# A helical minibinder against a Streptomyces DUF6415 protein

The starting design is a 94-residue minibinder that lays two helices against a DUF6415 family natural product biosynthesis protein from Streptomyces niveus. All structures and binding effects here are computed and await experimental confirmation.

Target: MHRQSGGLDSLTLQLRGHVNLLIAELEQAMQQSEDLRAVAGIGEARRRVSGGPSALGPMRHAQCLARSTVALCAHLGRLAVSV

Starting design: MSEDEEIRRLIEELLDALQEYIDRFIEASSKGLASSEDKARAVNAMTRVRMIIIAATRGAGLSRKEIIEILRKERERVEEELEEFERKVREEEA

In silico complex, binder last:
């Protein structure tokens, strides 16, 4: 059996979905003005999504994806109040 | 006080609370102490927060005061859910 806890695998899949949705929202929000921190955050998040499970294990991989999700939300919120 | 500054502060506080909640969930899940219901609640919190942030970005249909009120309520809700989750995990470890 190669499976680890089904909860972390399921969460990881959901986190990838959140990251992809947030990237799309950020790119749309930046059509009028580019933000270099958000661009860097998108790049990092894409690498985490496409790179598969972390060498650090499934818990650390989920944590990294969660941190990217939260960081992209923070960028989006910052852009939302930057009229 | 600028409403924009309050919104920025509330978003930061909400995201800090969400980050803590998800960190506690992932830790508990790796120890086998989190149920499928716990996962559903954590994912729901992430979805709610994402949707609120996106709504704030689009701006249409929401005043600054409405955004502030929604953010305050969501922060309180996430904090309450985190506390409930931590209590549950503590009981399961006992």
């Amino acid at each position: 059996m190669h499976r680890q806890s089904g909860g972390l695998d399921s969460l990881t899949l959901q986190l990838r979905g959140h990251v992809n949705l947030l990237i799309a929202e950020l790119e749309q929000a930046m059509q009028q003005s580019e933000d270099l921190r958000a661009v860097a955050g998108i790049g990092e998040a894409r690498r985490r999504v496409s790179g598969g499970p972390s060498a650090l294990g499934p818990m650390r991989h989920a944590q990294c994806l969660a941190r990217s999700t939260v960081a992209l939300c923070a960028h989006l919120g910052r852009l939302a109040v930057s009229v | 006080m600028s409403e924009d500054e309050e919104i920025r502060r509330l978003i930061e506080e909400l995201l800090d609370a969400l980050q803590e909640y998800i960190d506690r969930f992932i830790e508990a899940s790796s120890k086998g102490l989190a149920s499928s219901e716990d996962k559903a609640r954590a994912v729901n919190a992430m979805t709610r927060v994402r949707m609120i942030i996106i709504a704030a970005t689009r701006g249409a249909g929401l005043s600054r005061k409405e955004i502030i009120e929604i953010l305050r309520k969501e922060r309180e809700r996430v904090e309450e859910e985190l506390e409930e989750f931590e209590r549950k995990v503590r009981e399961e470890e006992a």

Binder helix 1 runs from target V81 past V70 to a hydrophobic patch around L11 and M59. Helix 2 follows target S10, Q14, H18 and E25. Each design modifies the template, the best sequence so far.

## R to A at position 58

Binder R58 forms a salt bridge with target E25. If it became alanine, binding would probably be compromised. A58 has no steady contact, and binder T57 loses its hydrogen bond to the target L76 backbone. Both losses may contribute, and arginine stays.

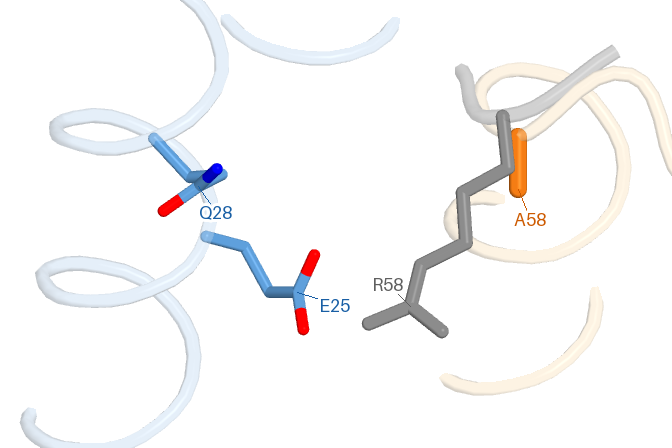
R to A at position 58 near target E25 and Q28, with the old side chain gray, the new orange and target residues blue. The close-ups each come from a single predicted structure, whose polar contacts are dashed; only those that persist from model to model count as bonds in the text.

## I to L at position 22

Binder I22 only grazes target A66. The leucine variant is predicted to bind more strongly and becomes the template. L22 rests against A66, while binder L18 gains target V70. Branching farther from the backbone probably suits this small hydrophobic surface.

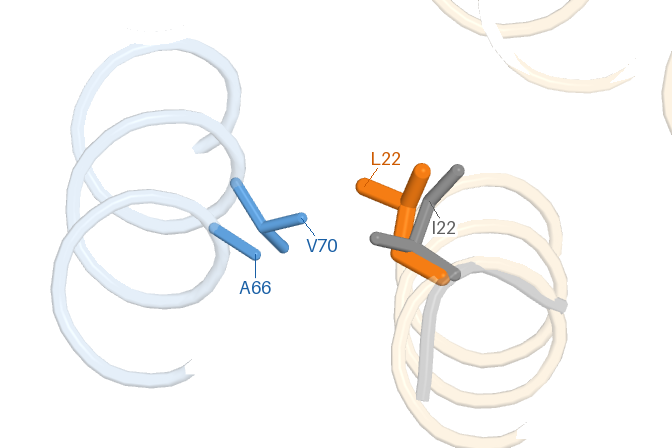
I to L at position 22, with target A66 and V70.

## I to F at position 26, M to Q at 46, I to Y at 54, R to Y at 58

Binder I26 touches target L8, L11, M59, A62 and Q63, M46 touches L15, H18 and T69, and I54 and R58 meet E25. Given these substitutions, expected binding falls far short of the template's.

F26 trades target L8 for A66, which binder L22 loses, suggesting crowding. Q46 hydrogen-bonds to target H18 but leaves L15, Y54 adds hydrophobic contacts, and Y58 replaces the salt bridge with a hydrogen bond. No single cause is isolated, and none is kept.

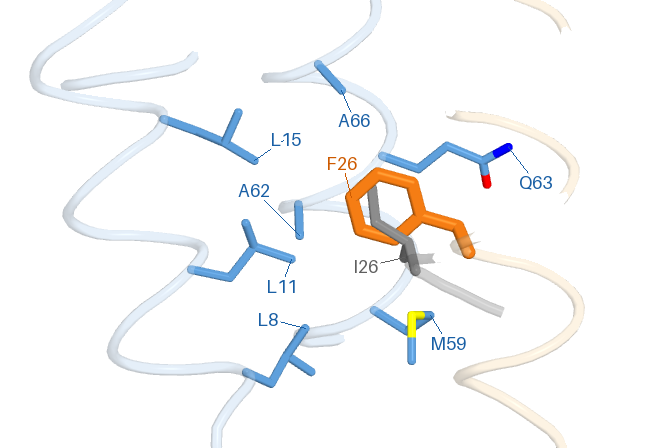
I to F at position 26, with target L8, L11, M59, A62 and A66.

## R to L at position 64

Binder R64, in helix 3, has no steady target contact. With leucine here, binding would probably suffer, so arginine remains. L64 makes no contact either, and although binder D4 loses target V81, the contacts offer no clear explanation.

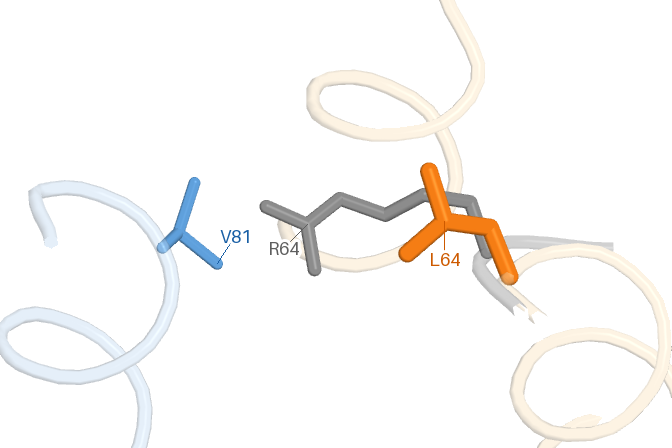
R to L at position 64, with target V81.

## S to E at position 36

Binder S36 also lacks a steady partner. The glutamate variant's predicted binding is on par with the unchanged template's. E36 finds no partner, so its charge presumably matters little.

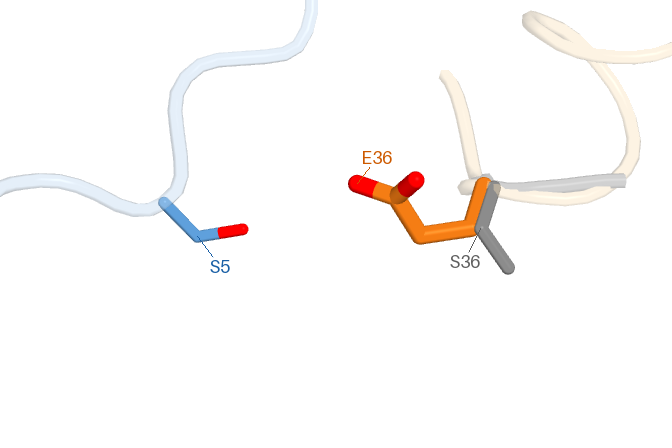
S to E at position 36, with target S5.

## T to R at position 57

Binder T57 touches target L76 and hydrogen-bonds to its backbone. Given arginine, the design is expected to surpass the template, and replaces it. R57 gives up that bond but reaches target A29 and A80. Its long chain probably supplies packing while bringing positive charge near target E25.

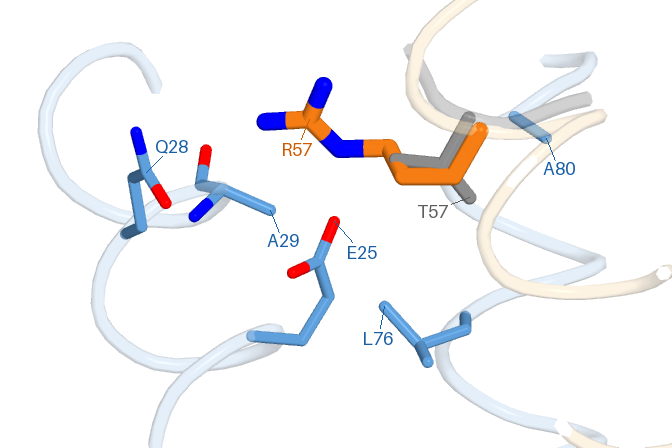
T to R at position 57, with target E25, A29, L76 and A80.

## A to K at position 17, L to I at 22, K to P at 39, R to L at 57

Binder A17 has no steady contact, L22 meets target A66, K39 hydrogen-bonds to S10, and R57 touches A29 and A80. If all four changed, binding would probably weaken, so the template stands.

K17 finds no partner, I22 loosens on target A66, and P39 touches G7 without the hydrogen bond. L57 adds target L76 and L79 but lacks charge. Undoing the earlier gain at 22 plausibly contributes.

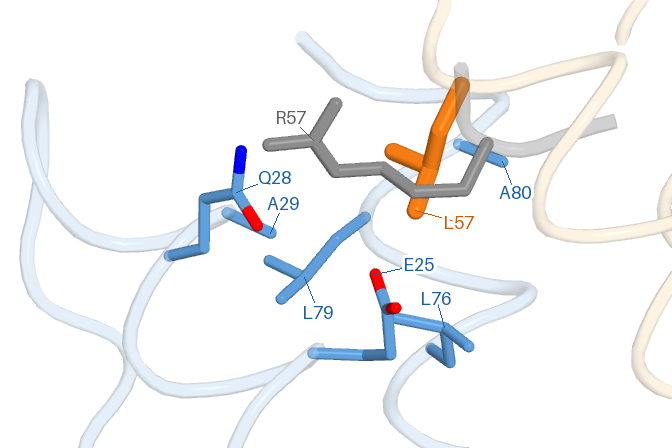
R to L at position 57, with target A29, L76, L79 and A80.

## R to L at position 50

Binder R50 lies against target H18 and L22, hydrogen-bonding to H18. The leucine variant is predicted to bind comparably and is not adopted. L50 keeps both neighbors and adds target L21, perhaps offsetting the lost bond.

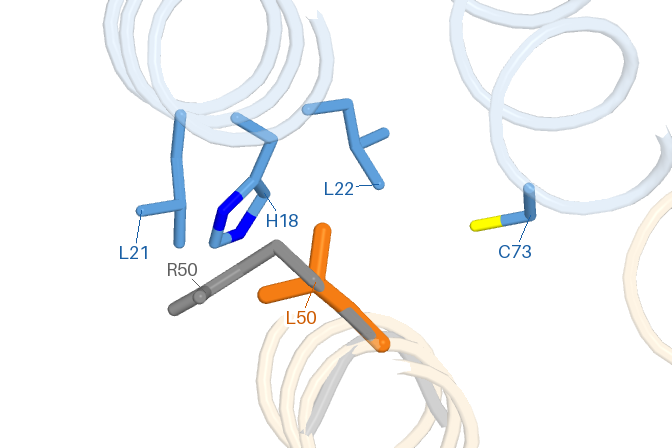
R to L at position 50, with target H18, L21 and L22.

## D to A at position 23, I to V at 26, V to A at 43, I to K at 54

In this template, binder D23 only brushes target R67, I26 fills the patch around L11, V43 touches Q14, and I54 touches E25. Given these substitutions, expected binding equals that of the template, which stays.

A23 makes no contact, V26 loses target L8 and M59, and A43 retains Q14. Binder K54 and R50 both form salt bridges with target E25, possibly compensating for reduced packing.

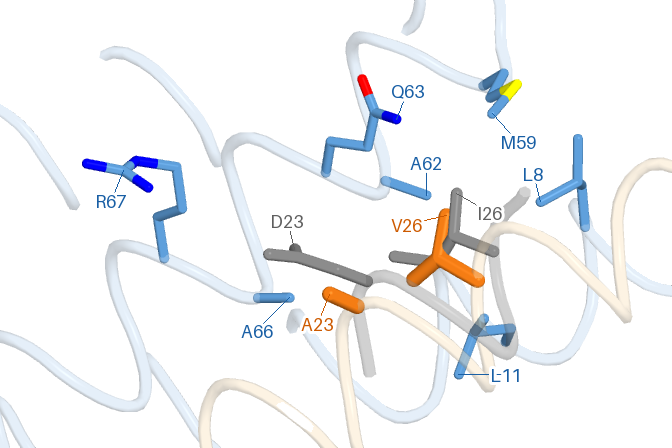
I to V at position 26 and D to A at 23, with target L8, L11, M59 and R67.

## I to P at position 54

Binder I54 leans on target E25. If it became proline, binding would probably be about the same, and isoleucine is retained. P54 touches target L76, while binder R58 exchanges its salt bridge for contact with target V83. That bridge thus seems replaceable, although proline generally strains helices.

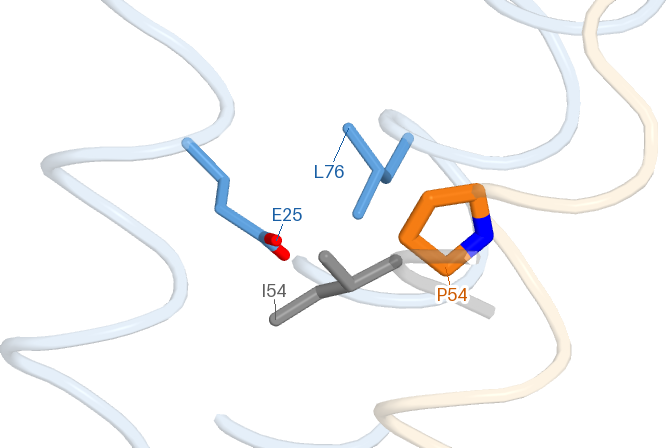
I to P at position 54, with target E25 and L76.

## R to Y at position 57

Binder R57 spans target A29 and A80. The tyrosine variant has weaker predicted binding and is set aside. Y57 adds target L76 and L79, as leucine did, while binder I53 loses target C73. Extra hydrophobic contact apparently cannot replace arginine's charge or flexibility.

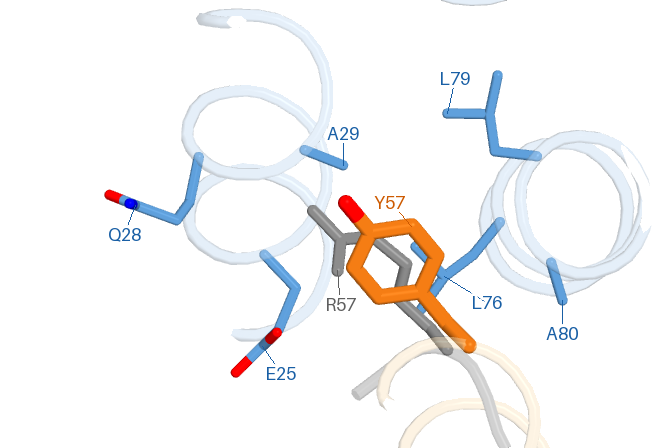
R to Y at position 57, with target A29, L76, L79 and A80.

## S to F at position 30

Binder S30 touches target M59. Given phenylalanine, the design is expected to match the template, which is unchanged. F30 adds target L8, but this end of the interface may be too exposed to reward a ring.

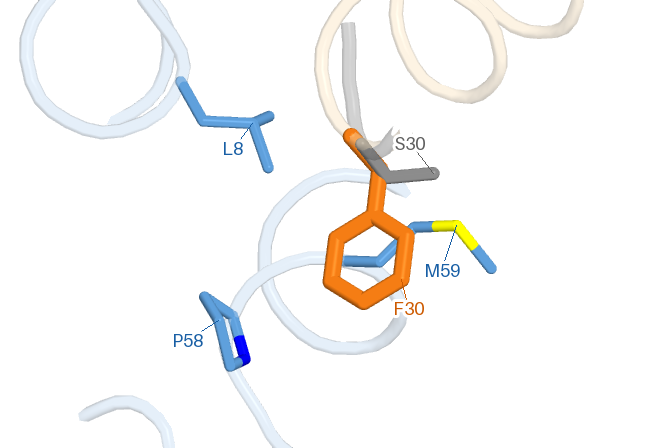
S to F at position 30, with target L8 and M59.

## R to F at position 8, Q to N at 19, K to R at 39, I to L at 54

Binder R8 meets target V81, Q19 meets R67 and V70, K39 bonds to S10, and I54 touches E25. If all four changed, binding would probably be severely compromised, so none carries forward.

F8, R39 and L54 add target R78, L11 and L76, respectively, but the shorter N19 loses R67. Binder M46 loses target T69, and R50 packs less against H18. These contacts hardly explain so large a decline.

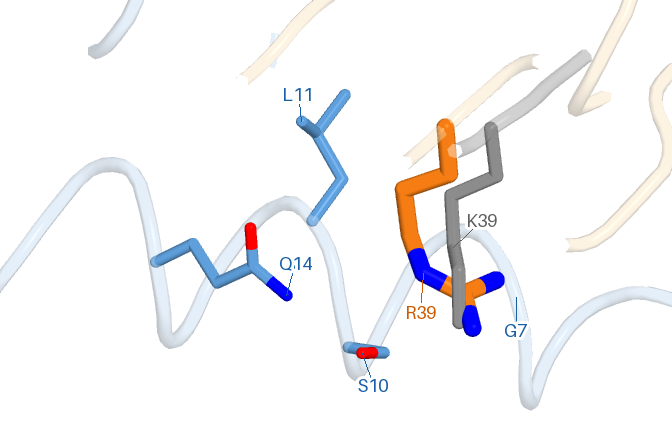
K to R at position 39, with target S10 and L11.

## L to I at position 15, V to Q at 43, M to N at 46, R to W at 57

Binder L15 covers target C73 and A74, V43 meets Q14, M46 touches L15, H18 and T69, and R57 reaches A29 and A80. This variant's predicted binding is far weaker, and it is dropped. No reliable bound arrangement emerges. Polar groups at 43 and 46 may disrupt packing, but the cause is unresolved.

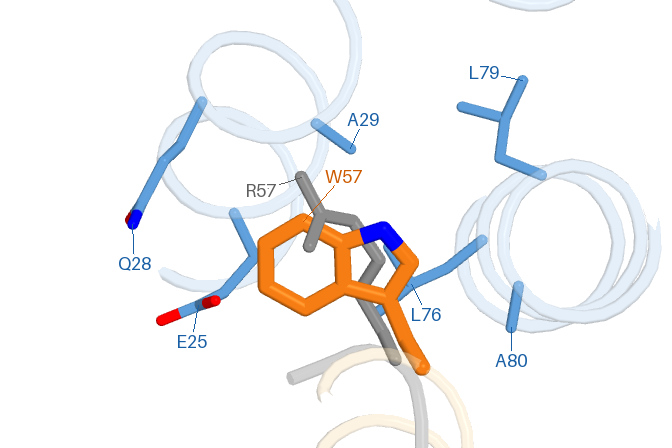
R to W at position 57, with target A29, L76 and A80.

## D to R at position 23, R to N at 50, I to Y at 54, R to T at 58

Binder D23 grazes target R67, R50 engages H18 and L22, and I54 and R58 contact E25. Given these substitutions, expected binding falls far below that of the template, which stays. The placement is too uncertain to assign contacts. Removing two arginines near target E25 and adding one near R67 could be electrostatically unfavorable.

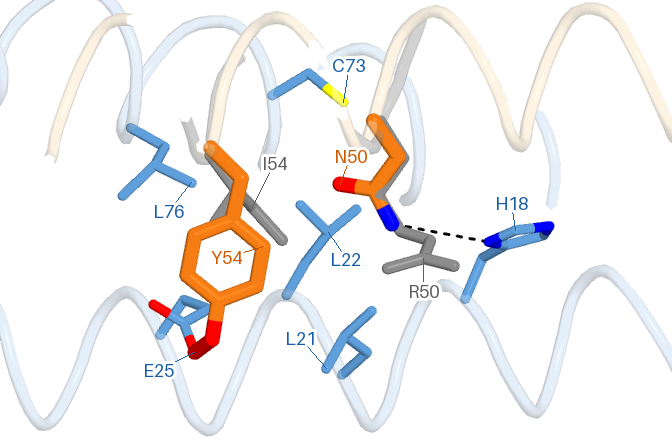
R to N at position 50 and I to Y at 54, with target H18, L22 and E25.

## D to N at position 4, F to Y at 25, M to I at 46, V to A at 49

Binder D4 touches target V81, F25 touches L11, M46 meets L15, H18 and T69, and V49 has no steady partner. If all four changed, binding would probably improve, and this design becomes the template.

N4 and Y25 keep the same partners, A49 has none, and I46 retains only target H18. Binder R50 gains target L21. A subtle repacking may help, but no substitution can be credited alone.

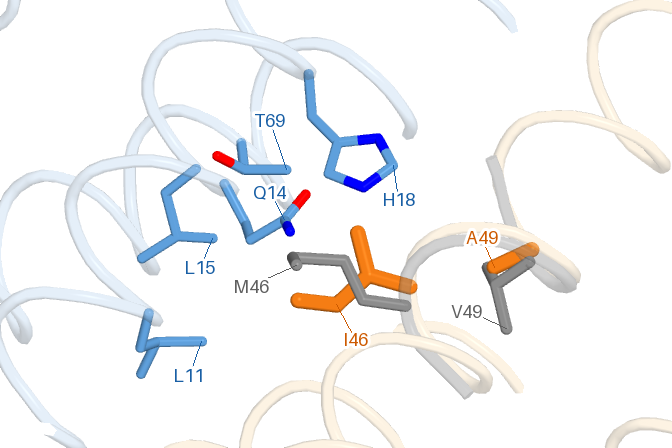
M to I at position 46 and V to A at 49, with target L15, H18 and T69.

## K to S at position 39

Binder K39 hydrogen-bonds to target S10. The serine variant's predicted binding is level with the template's, and lysine stays. S39 merely skims target G7 and S10, suggesting that the bond contributes little.

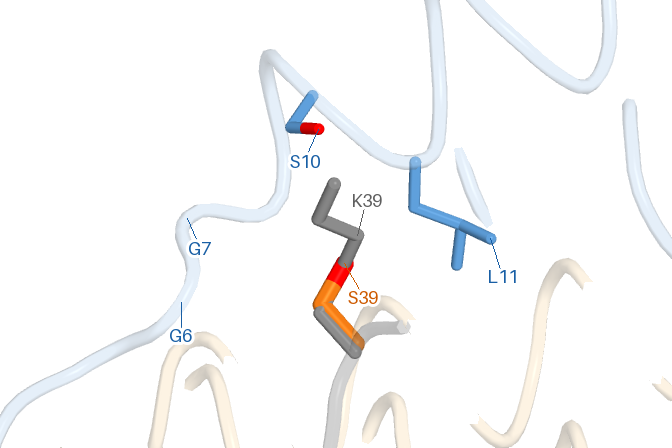
K to S at position 39, with target G7 and S10.

## What the target favors

The best design combines N4, L22, Y25, I46, A49 and R57, and is predicted to bind far better than the starting design.

Final design: MSENEEIRRLIEELLDALQEYLDRYIEASSKGLASSEDKARAVNAITRARMIIIAARRGAGLSRKEIIEILRKERERVEEELEEFERKVREEEA

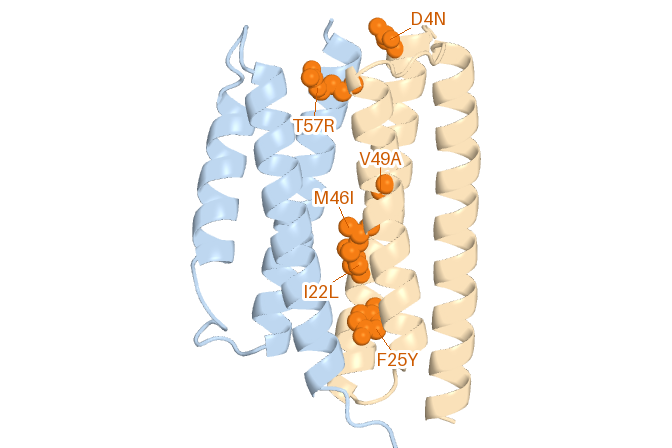
The final complex, with the target pale blue, the binder pale orange and side chains that differ from the start as orange spheres.

The predictions favor a hydrophobic face on helix 1, with leucine at 22 against target A66. Binder L15 covers target C73 and A74, and Y25 and I26 cover the L11 patch, although these positions are never tested singly.

On helix 2, they favor nonpolar I46 and a long arginine or a leucine at 50 beside target H18. Arginines suit 57 and 58, both forming salt bridges with target E25 in the final model. Binder positions 30, 36, 39 and 54 tolerate the single substitutions tried.

The predictions discourage isoleucine at 22, tyrosine at 57, alanine at 58 and leucine at 64. Polar replacements at 46 appear only in combinations with much weaker predicted binding and deserve caution. Additional contacts alone do not ensure a better design.